Substitutions in a helical minibinder directed at endoribonuclease Nob1

The most distinctive residue of the site on Methanothermobacter Nob1 is a phenylalanine, set in a helix with two methionines and neighboured by arginine-rich strands. A two-helix binder of 72 residues was modelled against this surface, and at each step a variant was compared with the parent, the best design up to that point. All structures and effects on binding came from prediction, and are presumably reasonable estimates rather than measurements.

Target sequence: MHIDNVVFMKKVLDASAFINGYVPEGRENYTVRSVTEEIRDFRSMMILEDALREGRLKITEPDPESMKVVEDAISESGDIMRLSPTDMEVIGLAVSLRGKDDVTVITDDYTIQNTLKILGIGFRSVLTSGIRDTYSWRRVCTGCRRVYPLDYEFEECEICGSRIVRKRHRN

Starting binder: MKKKERRERIKRMGEEFDRLHDRMMDFLEDLLDELEESDEDNDAAEEELYEVMDDLYEFFRDMSKRIVRLLQ

Predicted structure:
Amino acid sequence: MHIDNVVFMKKVLDASAFINGYVPEGRENYTVRSVTEEIRDFRSMMILEDALREGRLKITEPDPESMKVVEDAISESGDIMRLSPTDMEVIGLAVSLRGKDDVTVITDDYTIQNTLKILGIGFRSVLTSGIRDTYSWRRVCTGCRRVYPLDYEFEECEICGSRIVRKRHRN
Amino acid sequence: MKKKERRERIKRMGEEFDRLHDRMMDFLEDLLDELEESDEDNDAAEEELYEVMDDLYEFFRDMSKRIVRLLQ
Repeated sequence: MHIDNVVFMKKVLDASAFINGYVPEGRENYTVRSVTEEIRDFRSMMILEDALREGRLKITEPDPESMKVVEDAISESGDIMRLSPTDMEVIGLAVSLRGKDDVTVITDDYTIQNTLKILGIGFRSVLTSGIRDTYSWRRVCTGCRRVYPLDYEFEECEICGSRIVRKRHRN
Repeated sequence: MKKKERRERIKRMGEEFDRLHDRMMDFLEDLLDELEESDEDNDAAEEELYEVMDDLYEFFRDMSKRIVRLLQ
């Protein structure tokens, strides 16, 4: 049992963590730049800006080897079309950080959580279930449901040619 | 200490601003559902509605960024 011996826990935050009001404490909070670019609502922006200014949050990017680990895990699960590129970067960051200290991912996104289970990486939800729906934003093909980056420059899916639209994703 | 407390209160006040965005999106999504369920040719209207939804998204994001910047 190693729980009592953990001195530091690194936390990796996705967009849902900010949207649902997780306030970073301490100095071991990490996220990727694409998460910060997905933050659009007032409350989440305030939390993000305060954490950055006070040195509680660091923007860090996963290495390529960690991203390959994520891609392999997604292929095995069959859930590849439901993770955004940002989600994969969040998971990849957790992979890259775990070799030094214990890592947990703060997320309410079930698809991220499922991938973390496959990888053996811990996570915590921000919301307890059910009081209020909250949303994050994704770009999604209306035909095949493939997820694209929010800044994807084209309006048609490269797979099936259907329209790509910006949609709220329930956290 | 007083400054931190004020910022926390402003964050909570911002919840209503964010809920306004959500309610406006609810209306637009409902309207889109009505157009998509119709057997009329609504392709042009649906395209315009998606553009309206994108404009609303950008408006709220931009306003939030500007207000947050002022509060720094």

1. After D55E, the predicted affinity for the target was about the same. Neither aspartate nor glutamate at this second-helix position touched the target consistently, so the extra methylene presumably had nothing to act on. The parent was retained.

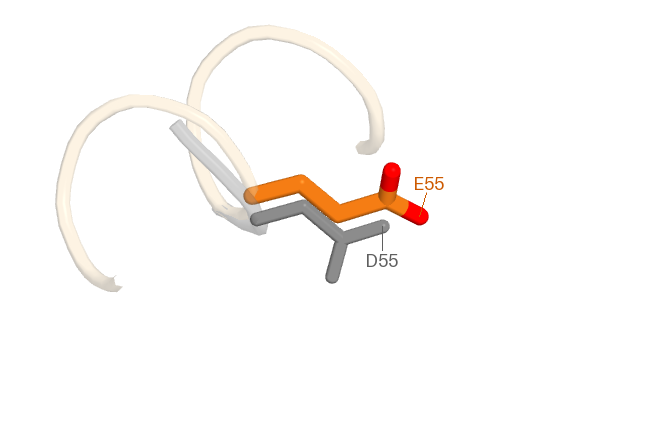
D55E, with the old side chain in gray and the new in orange; target residues, blue in later close-ups, are too distant to be drawn. Throughout, dashed lines are the polar contacts of just the one model drawn; the text follows the consensus of the predictions, so the two can differ.

2. Under G14F+M25W, predicted binding was far worse, and the variant could not be placed reliably. In the parent's first helix, G14 had grazed target F42 and M25 had rested against target W137 and R168. Either large ring may have crowded the interface, and the pair was discarded.

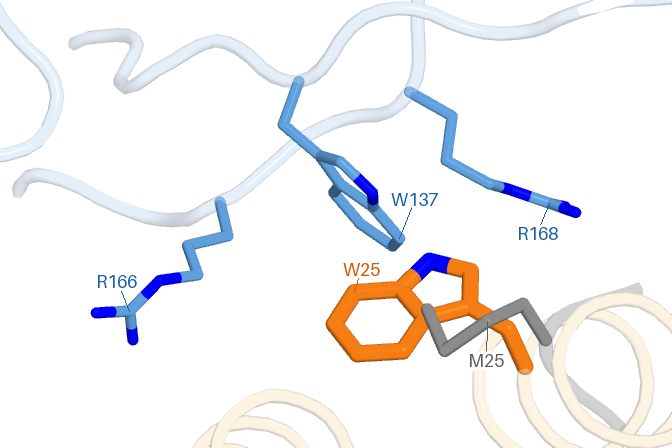
M25W with target W137, R166 and R168.

3. Set against the parent, R19W+F60Q was about indistinguishable in predicted binding. Binder position 19 exchanged a like-charge approach to target R132 for a faint contact with R170, while Q60 engaged target R40 and D41 more fully than phenylalanine had. The pose shifted, however, and salt bridges to target D50 and R43 disappeared. Gains and losses may have cancelled, and the parent stood.

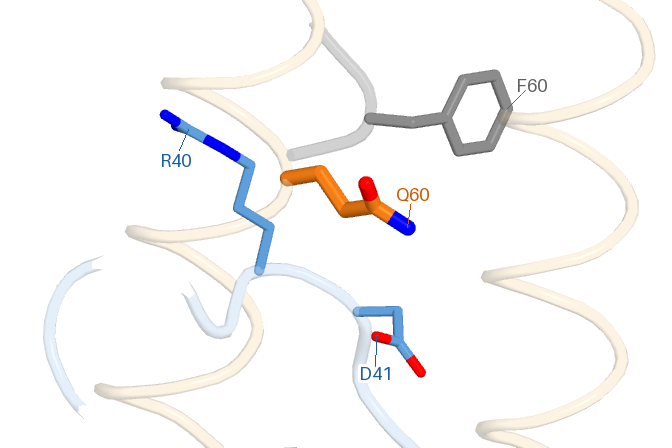
F60Q with target R40 and D41.

4. When E15P+D18P was applied, predicted binding went down sharply, leaving no credible complex. Binder E15 had paired with target R43, and D18 had hydrogen-bonded to the backbone of target F42 and R43. Proline can make neither interaction and tends to break helices, so both contacts and fold may have suffered. Neither substitution was kept.

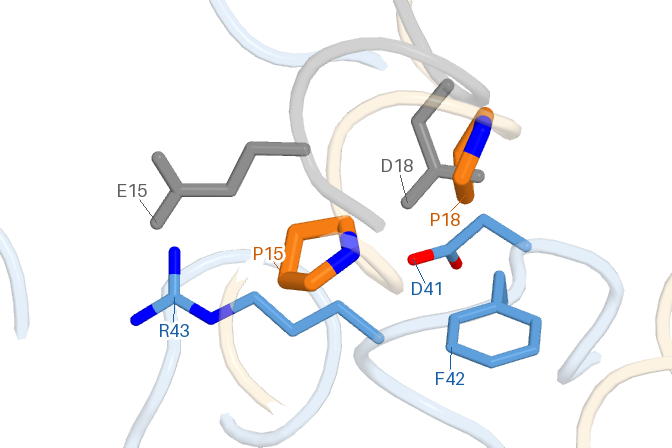
D18P and E15P laid onto the parent's pose, with target D41, F42 and R43.

5. Owing to D18S+D22E+S64Q+L71Q, the modelled complex weakened greatly and its arrangement became uncertain. Binder D18 and S64 had both bonded to the backbone of target F42, L71 had covered target F42 and M46, and D22 had paired with target R168. Disturbing the surroundings of F42 from several sides was a plausible cause, though no single substitution could be blamed. The set was dropped.

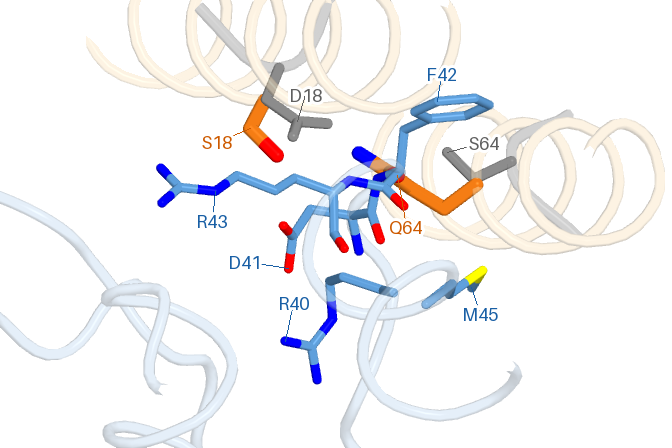
S64Q and D18S laid onto the parent's pose, with target R40, D41, F42, R43 and M45.

6. With E15S, predicted affinity was essentially maintained. Serine gave up the salt bridge to target R43 and only brushed that residue and R132. Because the substitution came alone, it suggested that this ion pair contributed little. The parent remained unchanged.

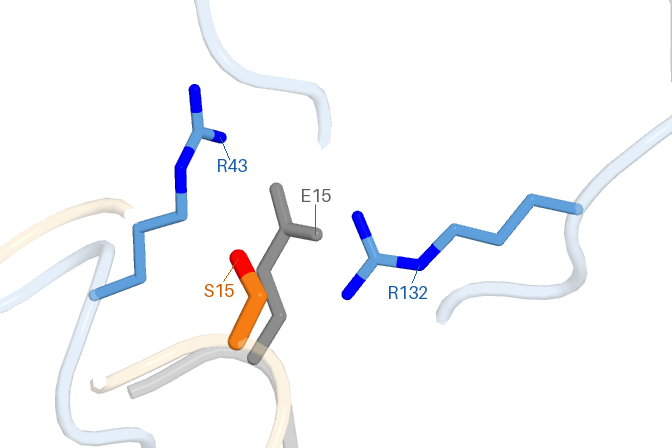
E15S with target R43 and R132.

7. After K11I+E29D+V52I+E58D, the predicted affinity was higher, and the variant became the parent. Binder K11 had lain along target M46 and paired with D50; isoleucine lost the charge but met both F42 and M46, a hydrophobic patch suited to its branched side chain. Binder D29 kept the bridge to target R168 and added one to K167, D58 preserved the bridge to target R166, and position 52 stayed away from the interface. Elsewhere, binder E36 gained a bridge to target R145. The credit could not be divided among the substitutions.

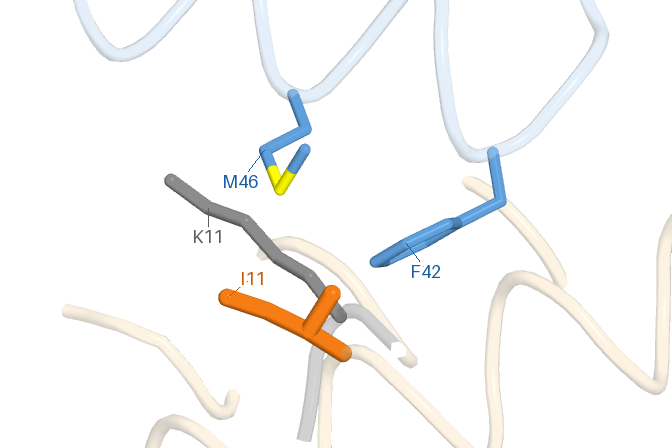
K11I, with the old binder laid onto the new pose, beside target F42 and M46.

8. Under D18E+L32R+F60A+S64G, predicted binding was much worse, and no dependable pose emerged. Glycine removed the hydroxyl with which binder S64 could bond to the backbone of target R40 and F42, and glutamate lengthened the hydrogen-bonding side chain at position 18. Arginine placed a positive charge where binder L32 had met target K167, while alanine replaced a ring that only skimmed target R40. Several explanations were therefore possible, and the variant was set aside.

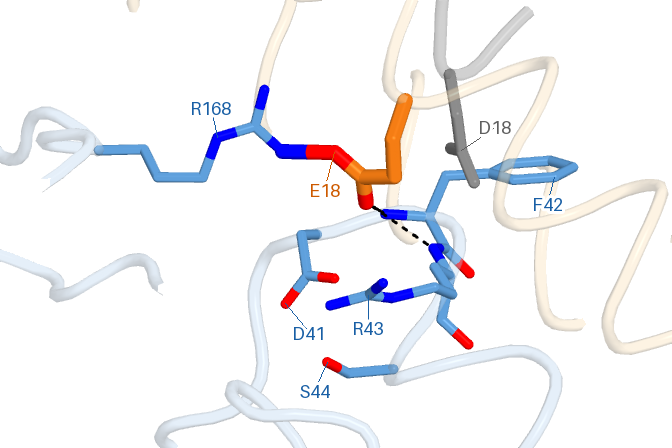
D18E with target D41, F42, R43, S44 and R168.

9. The E15M+M25Y variant was found to be roughly equal to the parent in predicted binding. Binder M15 touched target R43 in addition to F42, and Y25 lay against target W137 and R168, just as methionine had. The new side chains seemed largely to reproduce existing contacts, and they were not adopted.

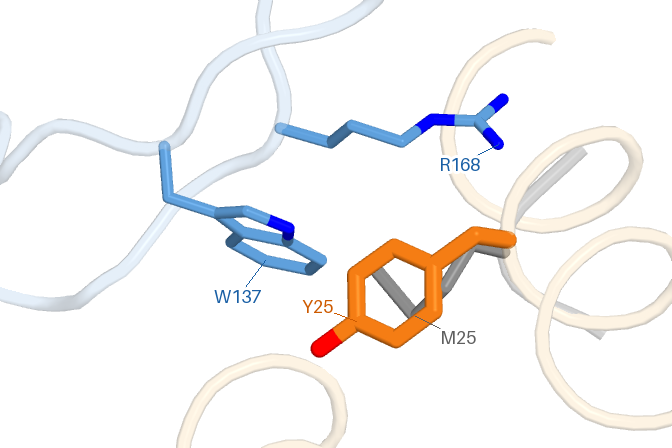
M25Y with target W137 and R168.

10. When I10L+E15R+D54A+R61Q was introduced, predicted binding fell steeply, and the binder had no trustworthy placement. Binder D54 had held target R166 by a salt bridge and backbone hydrogen bonds, and alanine removed its carboxylate. Binder R61 had bonded to the backbone of target E37 and leaned on R40, while I10 and E15 had bordered target F42. The loss at position 54 was a likely contributor, as was a new positive charge near target R43. The parent was kept.

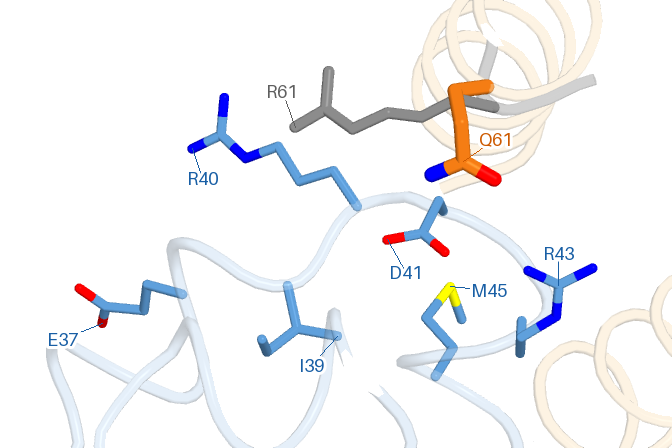
R61Q with target E37, I39, R40, D41, R43 and M45.

11. Owing to F60Q+R61Y, the modelled complex strengthened, and both substitutions were carried forward. Binder Q60 lay against target R40 and D41, polar partners suited to an amide. Y61 gave up arginine's bond to target E37 but spanned R40 and M45, replacing a positive charge beside R40 with an aromatic surface. F60Q had brought no net gain in step 3, which hinted at a role for tyrosine, although the backgrounds differed. Meanwhile, binder M25 lost its side-chain contacts with target W137 and R168.

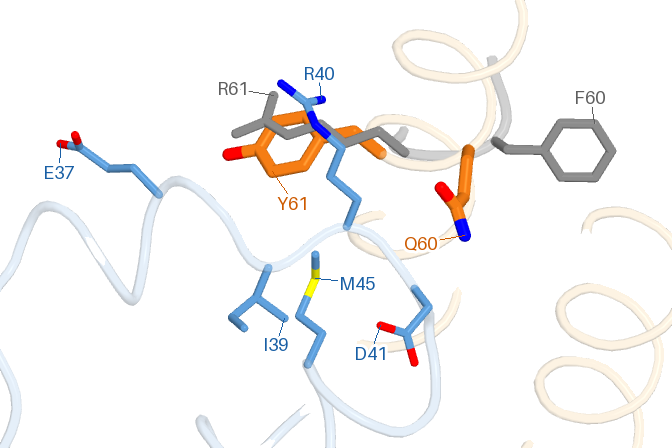
R61Y and F60Q with target E37, I39, R40, D41 and M45.

12. With M25W+D43Q+Y50R+Q60N, predicted affinity worsened. Binder Y50 had covered a broad patch including target T142, V165 and K167; arginine instead bonded to the backbone of G143 and approached the like-charged R145. Binder N60 no longer reached target R40 and D41, Q43 lost a marginal contact with target R145, and W25 settled against target T142 and K167. The pose shifted and the bridges from binder D26 and D29 broke, any of which might have contributed. The variant was not retained.

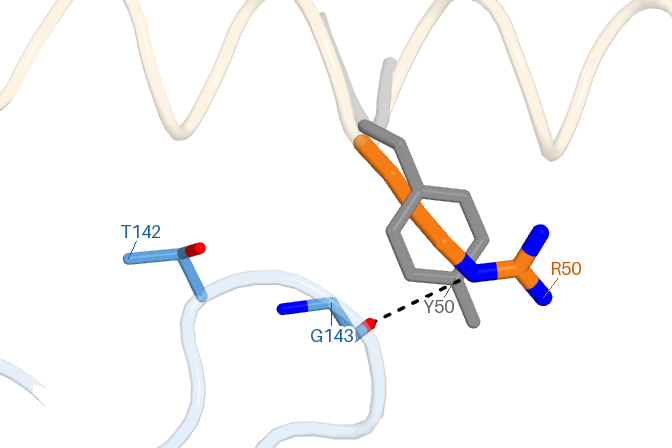
Y50R, with the old binder laid onto the new pose, beside target T142 and G143.

13. After R7E+I10D+E47Y+Y57H, the predicted affinity was far lower, with no convincing docked structure. R7E turned a salt bridge with target D50 into a potential repulsion, and I10D put a charge near target F42. Histidine offered less surface than binder Y57 had presented to target W137 and R166, while position 47 had only rested on target T142. These effects could not be separated, and the parent stood.

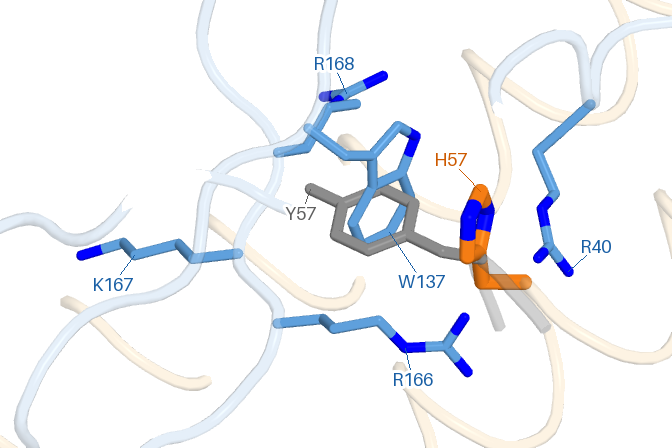
Y57H with target R40, W137, R166, K167 and R168.

14. Under M25Q, predicted binding was worse. Glutamine still hydrogen-bonded with target R168 and touched K167, but the pose moved, so that binder I11 left target F42 and M46 and binder R7 lost its bridge to target D50. The local contacts did not explain this displacement. Methionine was kept.

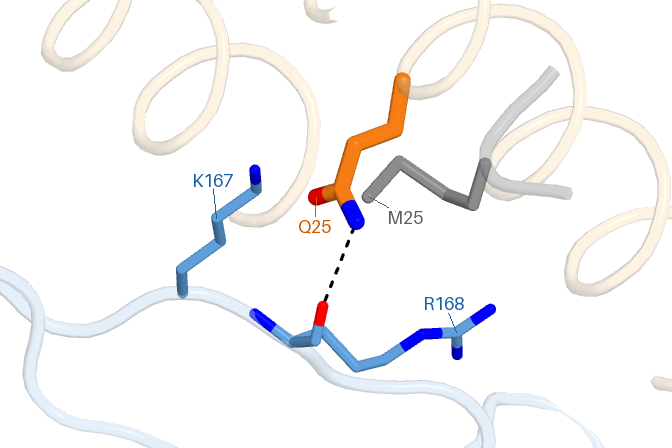
M25Q with target K167 and R168.

15. Compared with the parent, D54M+Y57E+D58H+V68S was greatly inferior in predicted binding, and its position on the target was unresolved. Binder D54, Y57 and D58 had all converged on target R166, supplying negative charge and an aromatic face. Binder V68 had nestled among target F42, M45, M46 and E49, a mostly nonpolar setting ill suited to serine. Both regions were probably compromised, and the set was rejected.

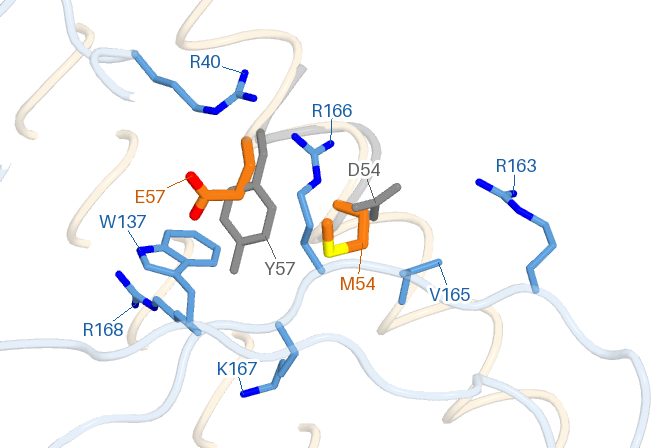
D54M and Y57E laid onto the parent's pose, with target R40, W137, R163, V165, R166, K167 and R168.

16. When D18E+L32N was applied, predicted binding dropped markedly. Binder E18 kept a hydrogen bond to the backbone of target F42 but lost the one to R43 and no longer lay against F42. Aspartate's shorter reach probably fitted this helix end better. Position 32 lost only a slight contact with target K167, although the bridge from binder D29 to K167 also broke, so its part could not be excluded. The parent was retained.

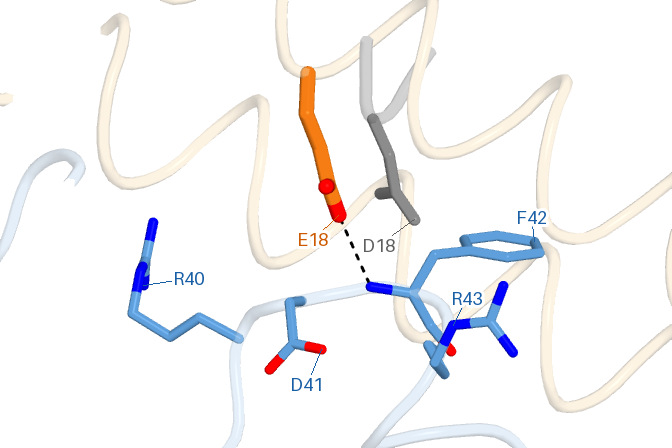
D18E with target R40, D41, F42 and R43.

17. Owing to M25Y alone, the modelled complex strengthened, and the variant became the parent. Methionine had retained only a backbone hydrogen bond to target R168, whereas tyrosine lay against W137 and R168 and bonded to the latter's backbone. Binder D22 also gained a bridge to target R168, as D29 lost its own. The contrast with step 9 may reflect the parent, since tyrosine here restored contacts lost in step 11, although the earlier variant also carried E15M.

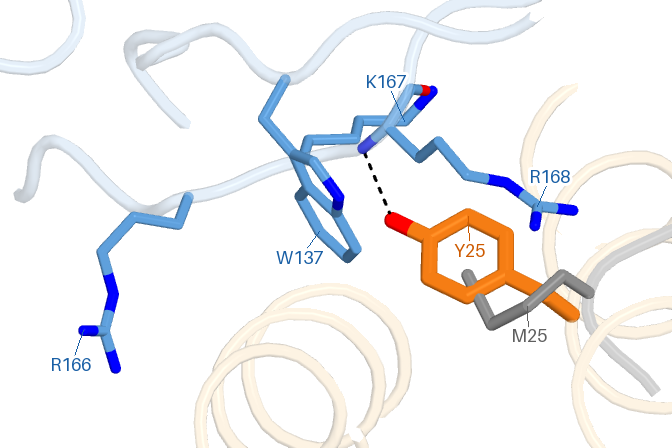
M25Y with target W137, R166, K167 and R168.

The best design overall was that of step 17, carrying K11I+M25Y+E29D+V52I+E58D+F60Q+R61Y. Its interface was modelled with confidence, and its predicted binding was far better than that of the starting binder.

Final binder: MKKKERRERIIRMGEEFDRLHDRMYDFLDDLLDELEESDEDNDAAEEELYEIMDDLYDFQYDMSKRIVRLLQ

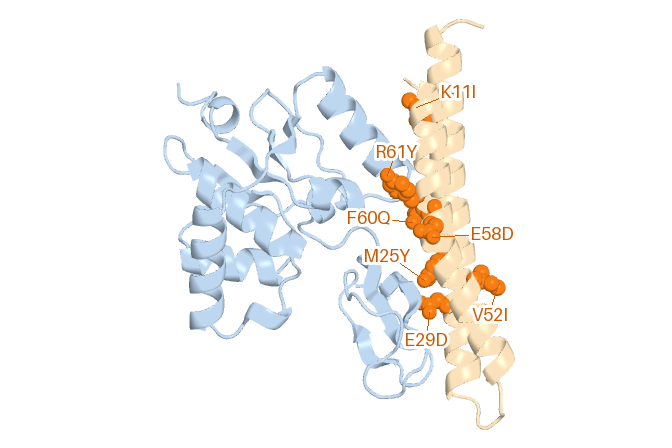
The final complex, with the target in pale blue, the binder in pale orange and side chains that differ from the start as orange spheres.

The predictions favored a binder that covered two regions. Around target F42, M45 and M46, they favored hydrophobic side chains at binder positions 11, 67, 68 and 71, together with the short hydrogen-bonding residues D18 and S64, and with Q60 and Y61 beside target R40. Along the basic strands, they favored tyrosines at binder positions 25, 50 and 57, and carboxylates at 22, 26, 29, 54 and 58 facing target R166, K167 and R168. Binder positions 15 and 55 tolerated modest changes.

The changes to avoid, on these predictions, were replacement of binder D18, helix-breaking prolines, polar residues in the hydrophobic patch, loss of the acids beside target R166, and new positive charges facing basic target residues. At binder position 25, glutamine was disfavored and tryptophan appeared only in poorer variants. Only the preference there for tyrosine over methionine, and methionine over glutamine, was established by single substitutions; the other preferences were inferred from contacts and combined changes.